Interviewer: How does a small protein grip a helical surface where aromatic and aliphatic side chains lie among charged ones? That is the problem posed by this BlaI/MecI/CopY family transcriptional regulator from Runella.

The target sequence: MRELTKAEQEIMQILWDLEKGVVWDVIEHLPEPKPAYNTVSTFIRILEQKGFIDHRAISGKTYEYFPIVSKEDYRAYEANKLVDNYFEGSLKELVSFFVQDKNISLQDADEIIKMLKR

The starting minibinder: SPPSPEAQREMRLLLSLIERFAGSAEGYLDQARASGDPDERRELLRKARNYDEGADLLIILLRGEAGDDANLSPAQRAVIRRVEAVHDELAGE

Designer: It has to cover the greasy groups while accommodating the charges, here using two helices. All structures and outcomes are computed predictions rather than measurements.

Interviewer: The first step is R9H, in binder helix 1, where Arg9 has no steady target contact. Does it weaken binding?

Designer: Yes, it is predicted to, so the start remains the current lead. The variant cannot be placed reliably on the target, and the contacts don't explain why.

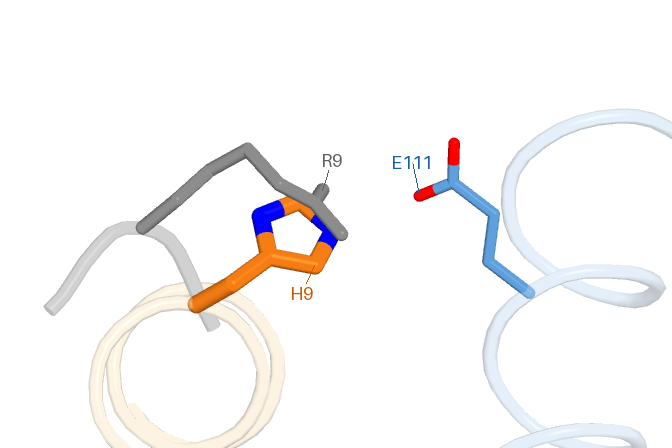
R9H near target Glu111, with the old side chain gray, the new one orange and target residues blue. These views use one predicted model apiece and draw its polar contacts as dashes; only those that persist from model to model count as bonds in the text.

Interviewer: Binder Phe21, in helix 1, rests against target Phe98, Asn103 and Ile104. Where does F21A land relative to the current lead?

Designer: Below it in the predictions, with no dependable bound arrangement. Alanine probably leaves empty the hydrophobic space that the ring fills.

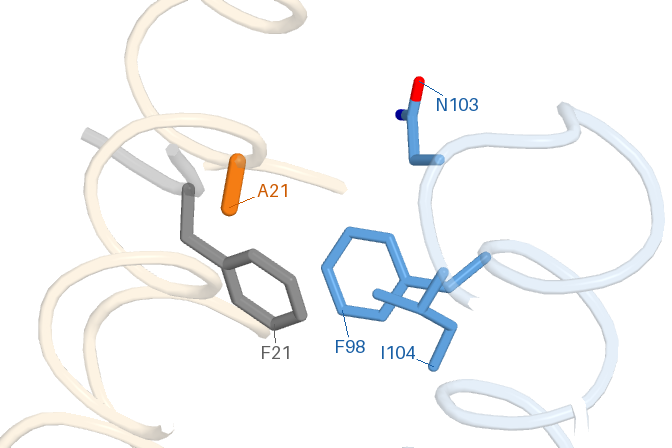
F21A with target Phe98, Asn103 and Ile104.

Interviewer: In helix 2, binder Glu53 lies against target Tyr86. Tell me plainly whether E53A helps or harms.

Designer: It helps predicted binding and becomes the current lead. Alanine still meets Tyr86, and binder Arg9 gains a salt bridge to target Glu111. Alanine favors helices and may spare the cost of partly burying a charge.

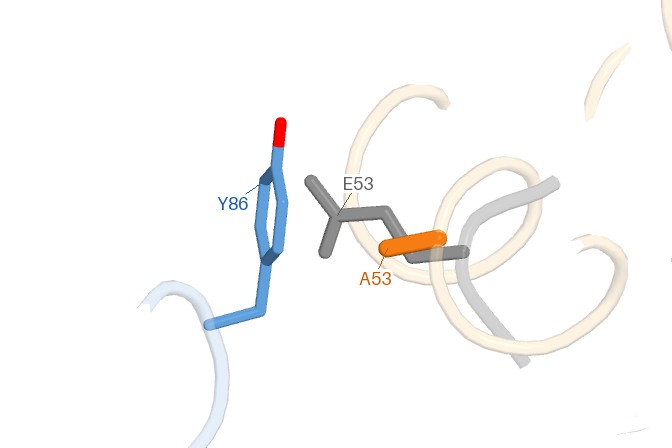
E53A beside target Tyr86.

Interviewer: Is the binder improved by A53V, which enlarges that alanine against target Tyr86?

Designer: It appears not; predicted binding hardly changes, and alanine stays. Valine reaches target Leu82 and Phe87 as well, while binder Arg9 loses its salt bridge. Touching more residues need not mean a better fit.

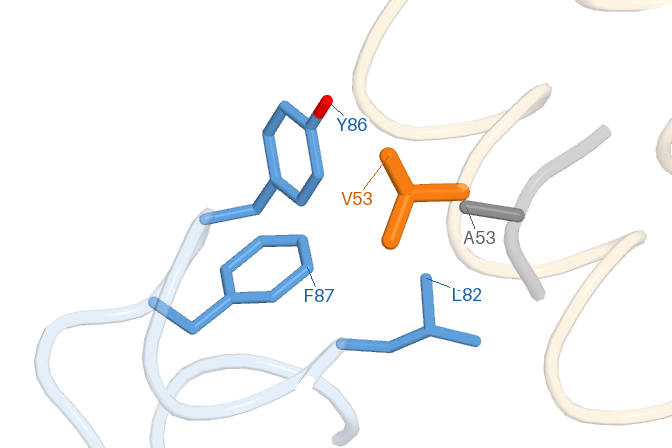
A53V with target Leu82, Tyr86 and Phe87.

Interviewer: Binder Ile60, in helix 2, sits against target Arg75, Glu78 and Ala79. Does I60R make it bind better?

Designer: No, predicted binding is far worse, and no trustworthy complex emerges. A long, charged side chain probably fits poorly so close to the target helix, and Arg75 may repel it.

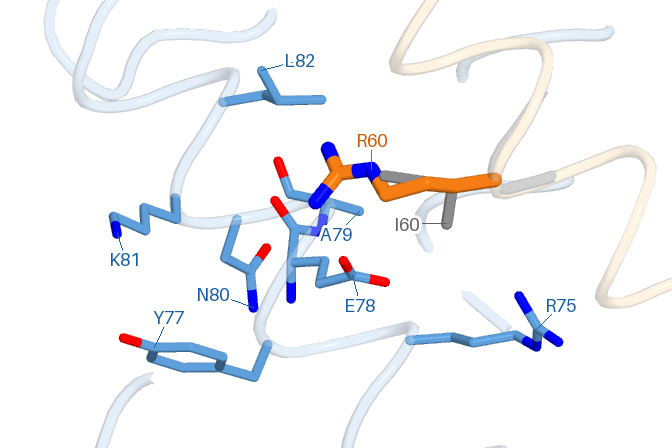
I60R laid onto the earlier design's pose, near target Arg75, Glu78, Ala79 and Leu82.

Interviewer: Binder Tyr51, in helix 2, contacts target Phe97, Phe98 and Asn103 and hydrogen-bonds to Asp101. Does Y51K render the binder less effective?

Designer: Yes, less effective as modelled. Lysine forms a salt bridge with target Asp101 but gives up the ring's packing. Helix 1 contacts also shift, and binder Arg20 loses a salt bridge to target Asp108. Positive charge may be a poor match here.

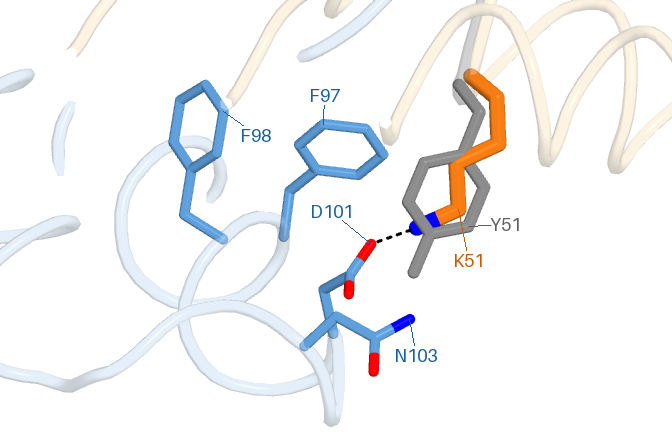
Y51K with target Phe97, Phe98, Asp101 and Asn103.

Interviewer: Binder Asp56, in helix 2, only grazes target Leu82. Does D56R weaken binding?

Designer: No, it strengthens predicted binding and joins E53A in the current lead. Arginine lies against Leu82, probably because its long hydrocarbon stem offers a surface that short, charged aspartate cannot.

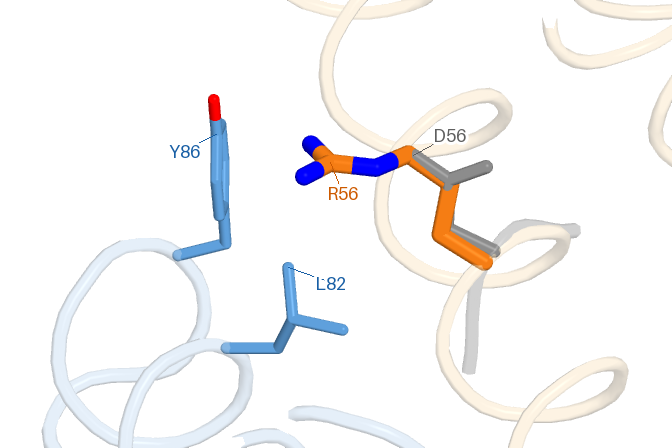
D56R with target Leu82 and Tyr86.

Interviewer: Back in helix 1, binder Arg9 now pairs with target Glu111. Where does R9Y land against the current lead?

Designer: On par in the predictions, so arginine stays. Tyrosine scarcely reaches Glu111, which suggests the salt bridge is dispensable. The earlier histidine result remains unexplained.

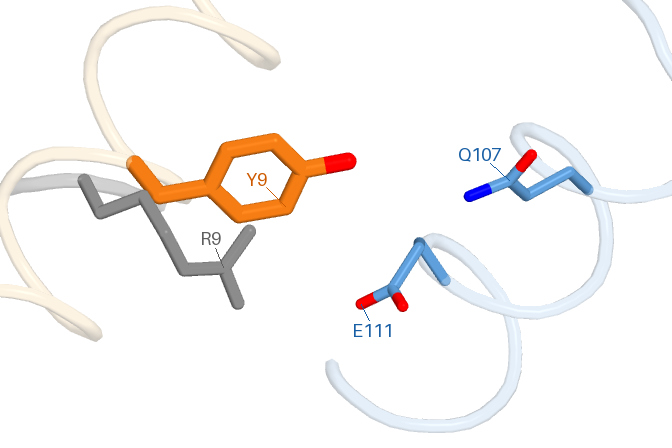
R9Y with target Gln107 and Glu111.

Interviewer: Binder Leu17, also in helix 1, touches target Asp108 and Ile112. Does L17R help or harm?

Designer: It harms predicted binding. Arginine makes salt bridges to target Asp108 and Glu111 but leaves Ile112, while binder Arg9, Glu10 and Leu13 lose contacts. The new charge pairs apparently cannot repay the lost packing.

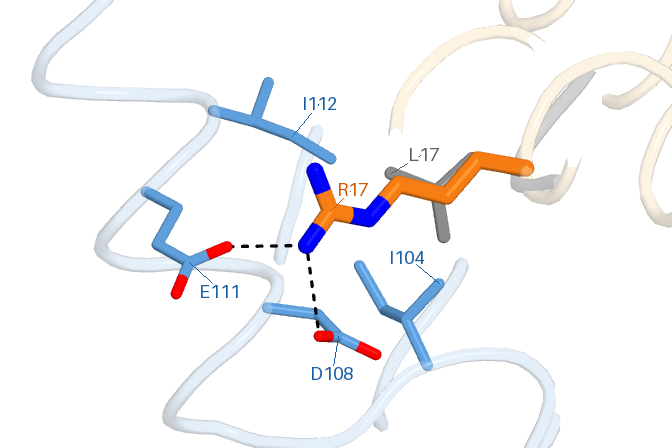
L17R with target Ile104, Asp108, Glu111 and Ile112.

Interviewer: Binder Leu61, in helix 2, leans on target Met115 and Leu116. Is the binder improved by L61E?

Designer: It appears not; the prediction is about level, and leucine stays. Glutamate keeps Met115 and trades Leu116 for a salt bridge to target Arg118, while binder Arg9 loses its own. The gains and losses may cancel.

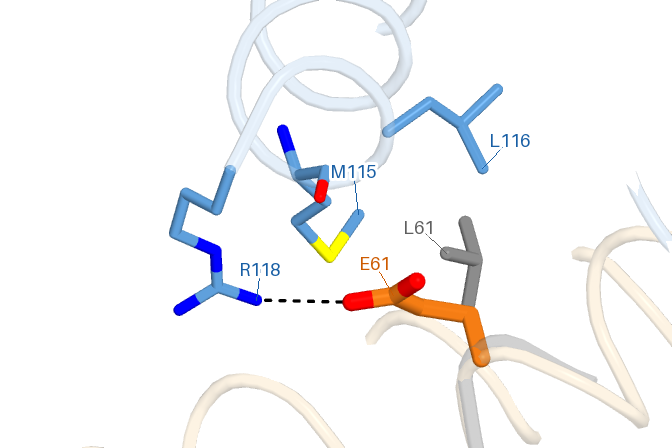
L61E with target Met115, Leu116 and Arg118.

Interviewer: Farther along helix 2, binder Gly64 just brushes target Arg75. Does G64E make it bind better?

Designer: No, computed binding stays about the same, so the swap is left out. Glutamate also hardly meets Arg75. Opposite charges can be neighbors without forming a steady pair.

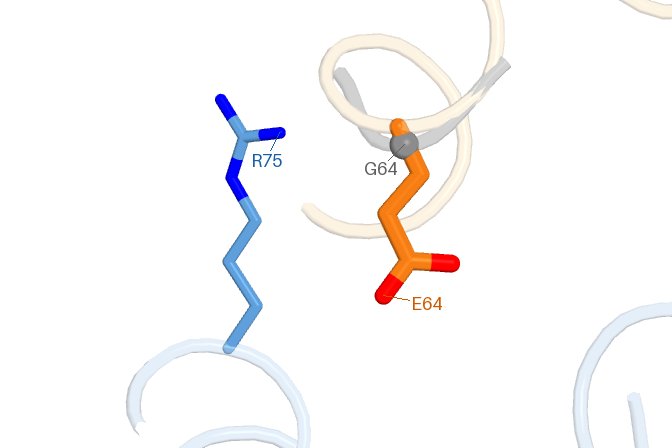
G64E near target Arg75.

Interviewer: Binder Asn50, in helix 2, rests on target Phe87 and Phe97. Does N50K render the binder less effective?

Designer: No, it is predicted to be more effective, and the swap enters the current lead. Lysine keeps both rings and hydrogen-bonds to the backbone of target Tyr86, though binder Arg9 loses its salt bridge. Its hydrocarbon stem may suit the rings better than a short amide does.

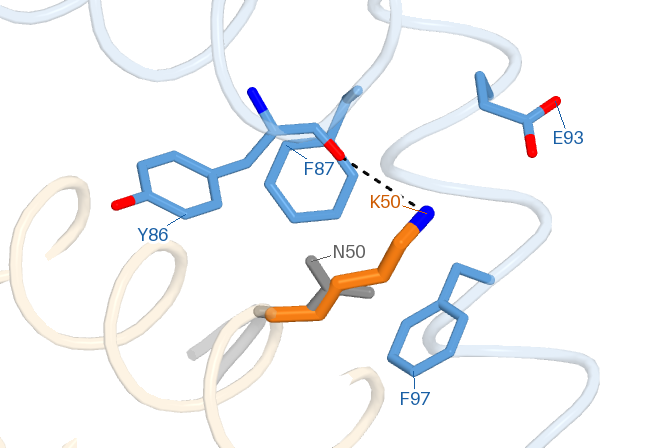
N50K with target Tyr86, Phe87, Glu93 and Phe97.

Interviewer: Binder Gly54, a helical turn away, makes only glancing contact with target Phe87 and Phe98. Does G54W weaken binding?

Designer: Yes, the predicted loss is large. Tryptophan contacts target Phe87, Leu94, Phe97 and Phe98, but binder Phe21 and Ser24 lose target Asn103, and binder Leu17 loses target Asp108. The bulky ring may keep the helices from seating closely.

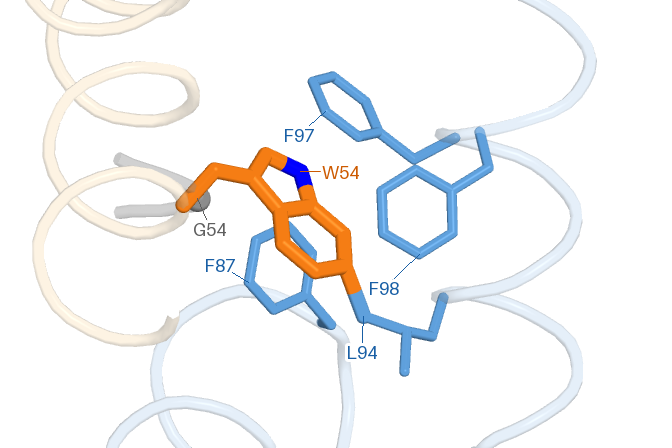
G54W with target Phe87, Leu94, Phe97 and Phe98.

Interviewer: Binder Tyr51 still meets target Phe97, Phe98, Asp101 and Asn103. Where does Y51D land relative to the current lead?

Designer: Above it in the predictions, so it is carried forward. Aspartate exchanges those contacts for a salt bridge to target Lys102. Binder Arg20 gains a hydrogen bond to that lysine's backbone and binder Leu17 reaches target Ile104, while binder Phe21 and Ser24 leave Asn103. Since lysine at position 51 fares worse, albeit in an earlier design, the sign of the charge probably matters.

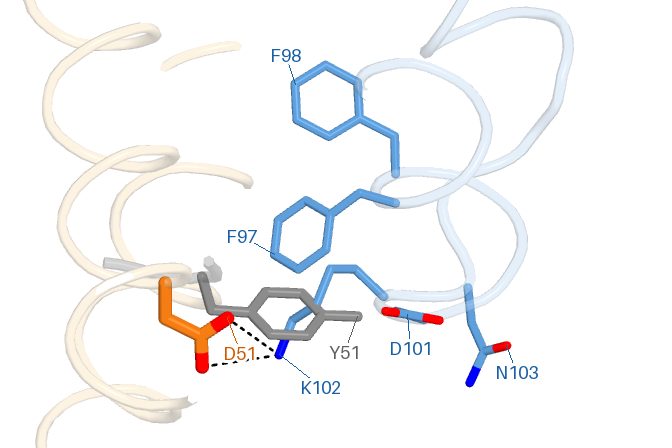
Y51D with target Phe97, Phe98, Asp101, Lys102 and Asn103.

Interviewer: Binder Arg63, in helix 2, now only skims target Arg75. Plainly, does R63Q help or harm?

Designer: Neither, really, as modelled, so arginine stays. Glutamine's contact is just as faint, suggesting there is little repulsion to relieve.

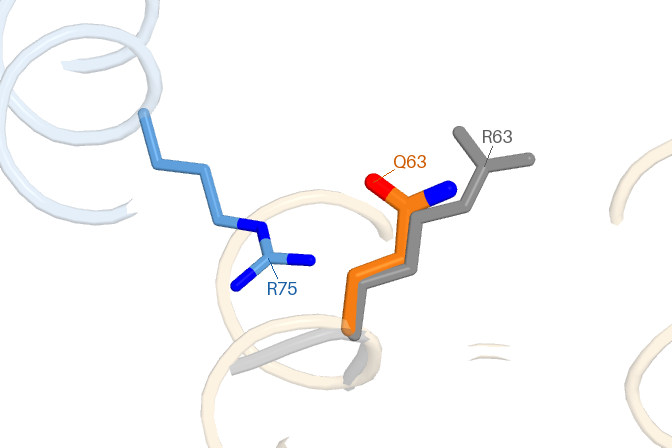
R63Q near target Arg75.

Interviewer: Binder Lys50 lies across target Phe87 and Phe97 at this step. Is the binder improved by K50L?

Designer: It appears not; predicted binding holds steady, and lysine stays. Leucine touches both rings and target Tyr86. That fits the idea that nonpolar surface matters more here than charge.

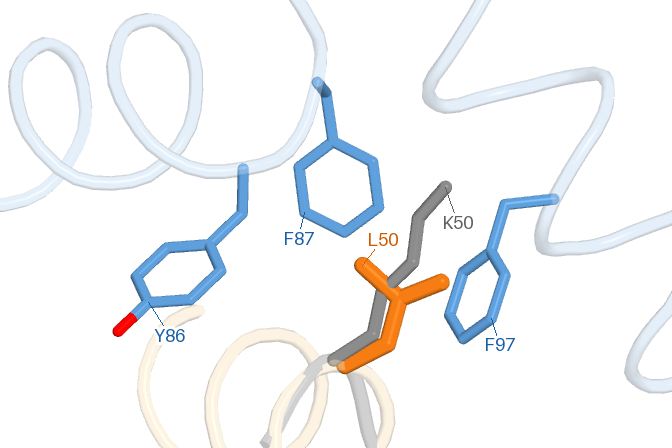
K50L with target Tyr86, Phe87 and Phe97.

Interviewer: L61A shortens the binder leucine that rests on target Met115 and Leu116. Does it bind better?

Designer: No, modelled binding is about the same, and the swap is not kept. Alanine hardly reaches either residue, but among other shifts, binder Ile60 picks up Leu116 and binder Leu57 gains target Phe87. Neighbors may be compensating.

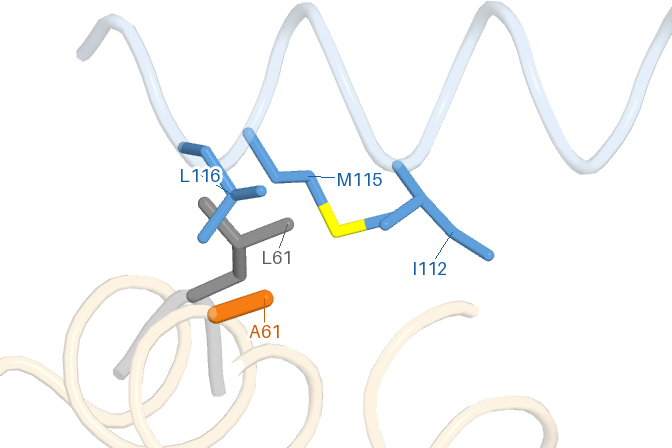
L61A with target Ile112, Met115 and Leu116.

Interviewer: Binder Leu13, in helix 1, lies against target Asp108 and Glu111. Does L13N render the binder less effective?

Designer: No, it is predicted to be about equally effective, and leucine stays. Asparagine hydrogen-bonds to Asp108, and binder Leu61 gains target Ile112. This acidic patch seems to accept either packing or a polar partner.

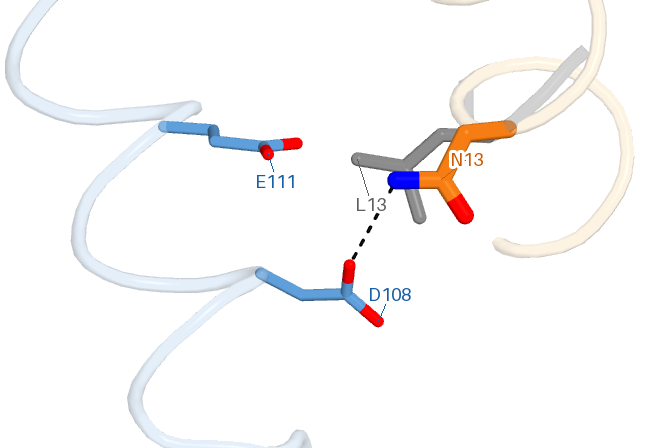
L13N with target Asp108 and Glu111.

Interviewer: Which design ranks best overall?

Designer: The one carrying N50K, Y51D, E53A and D56R, all in helix 2. It is predicted to bind far better than the start, with a confidently modelled interface.

Its sequence: SPPSPEAQREMRLLLSLIERFAGSAEGYLDQARASGDPDERRELLRKARKDDAGARLLIILLRGEAGDDANLSPAQRAVIRRVEAVHDELAGE

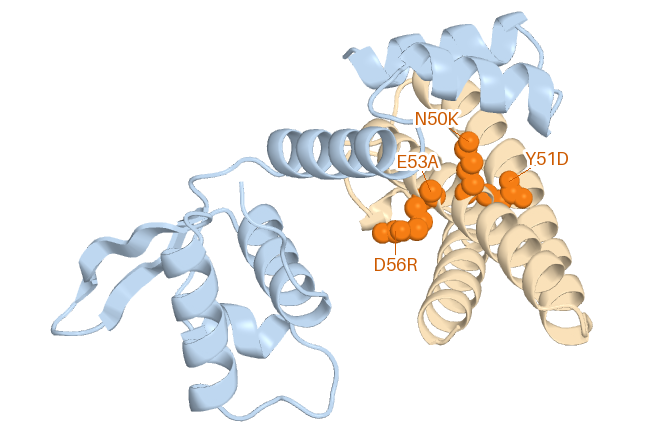
The whole final complex, with the target pale blue, the binder pale orange and side chains that differ from the start as orange spheres.

Interviewer: What does this target want from a binder?

Designer: The predictions favor hydrophobic anchors: binder Leu17 on target Ile104 and Ile112, binder Phe21 on target Phe97 and Phe98, and binder Ile60 against target Ala79. Binder Leu14, Leu57 and Leu58 extend that surface, though no swap tests them.

Along binder helix 2, they favor lysine or leucine at 50, a small nonpolar residue at 53 and arginine's long stem at 56, together covering target Leu82, Tyr86, Phe87 and Phe97. They also favor aspartate at 51 facing target Lys102, to which binder Arg20 and Ser24 hydrogen-bond. Binder positions 13, 61, 63 and 64 tolerate the swaps tried, while position 9 gives mixed results.

The predictions argue against arginine at binder positions 17 and 60, lysine at 51, cutting Phe21 down to alanine, and a bulky ring in place of Gly54.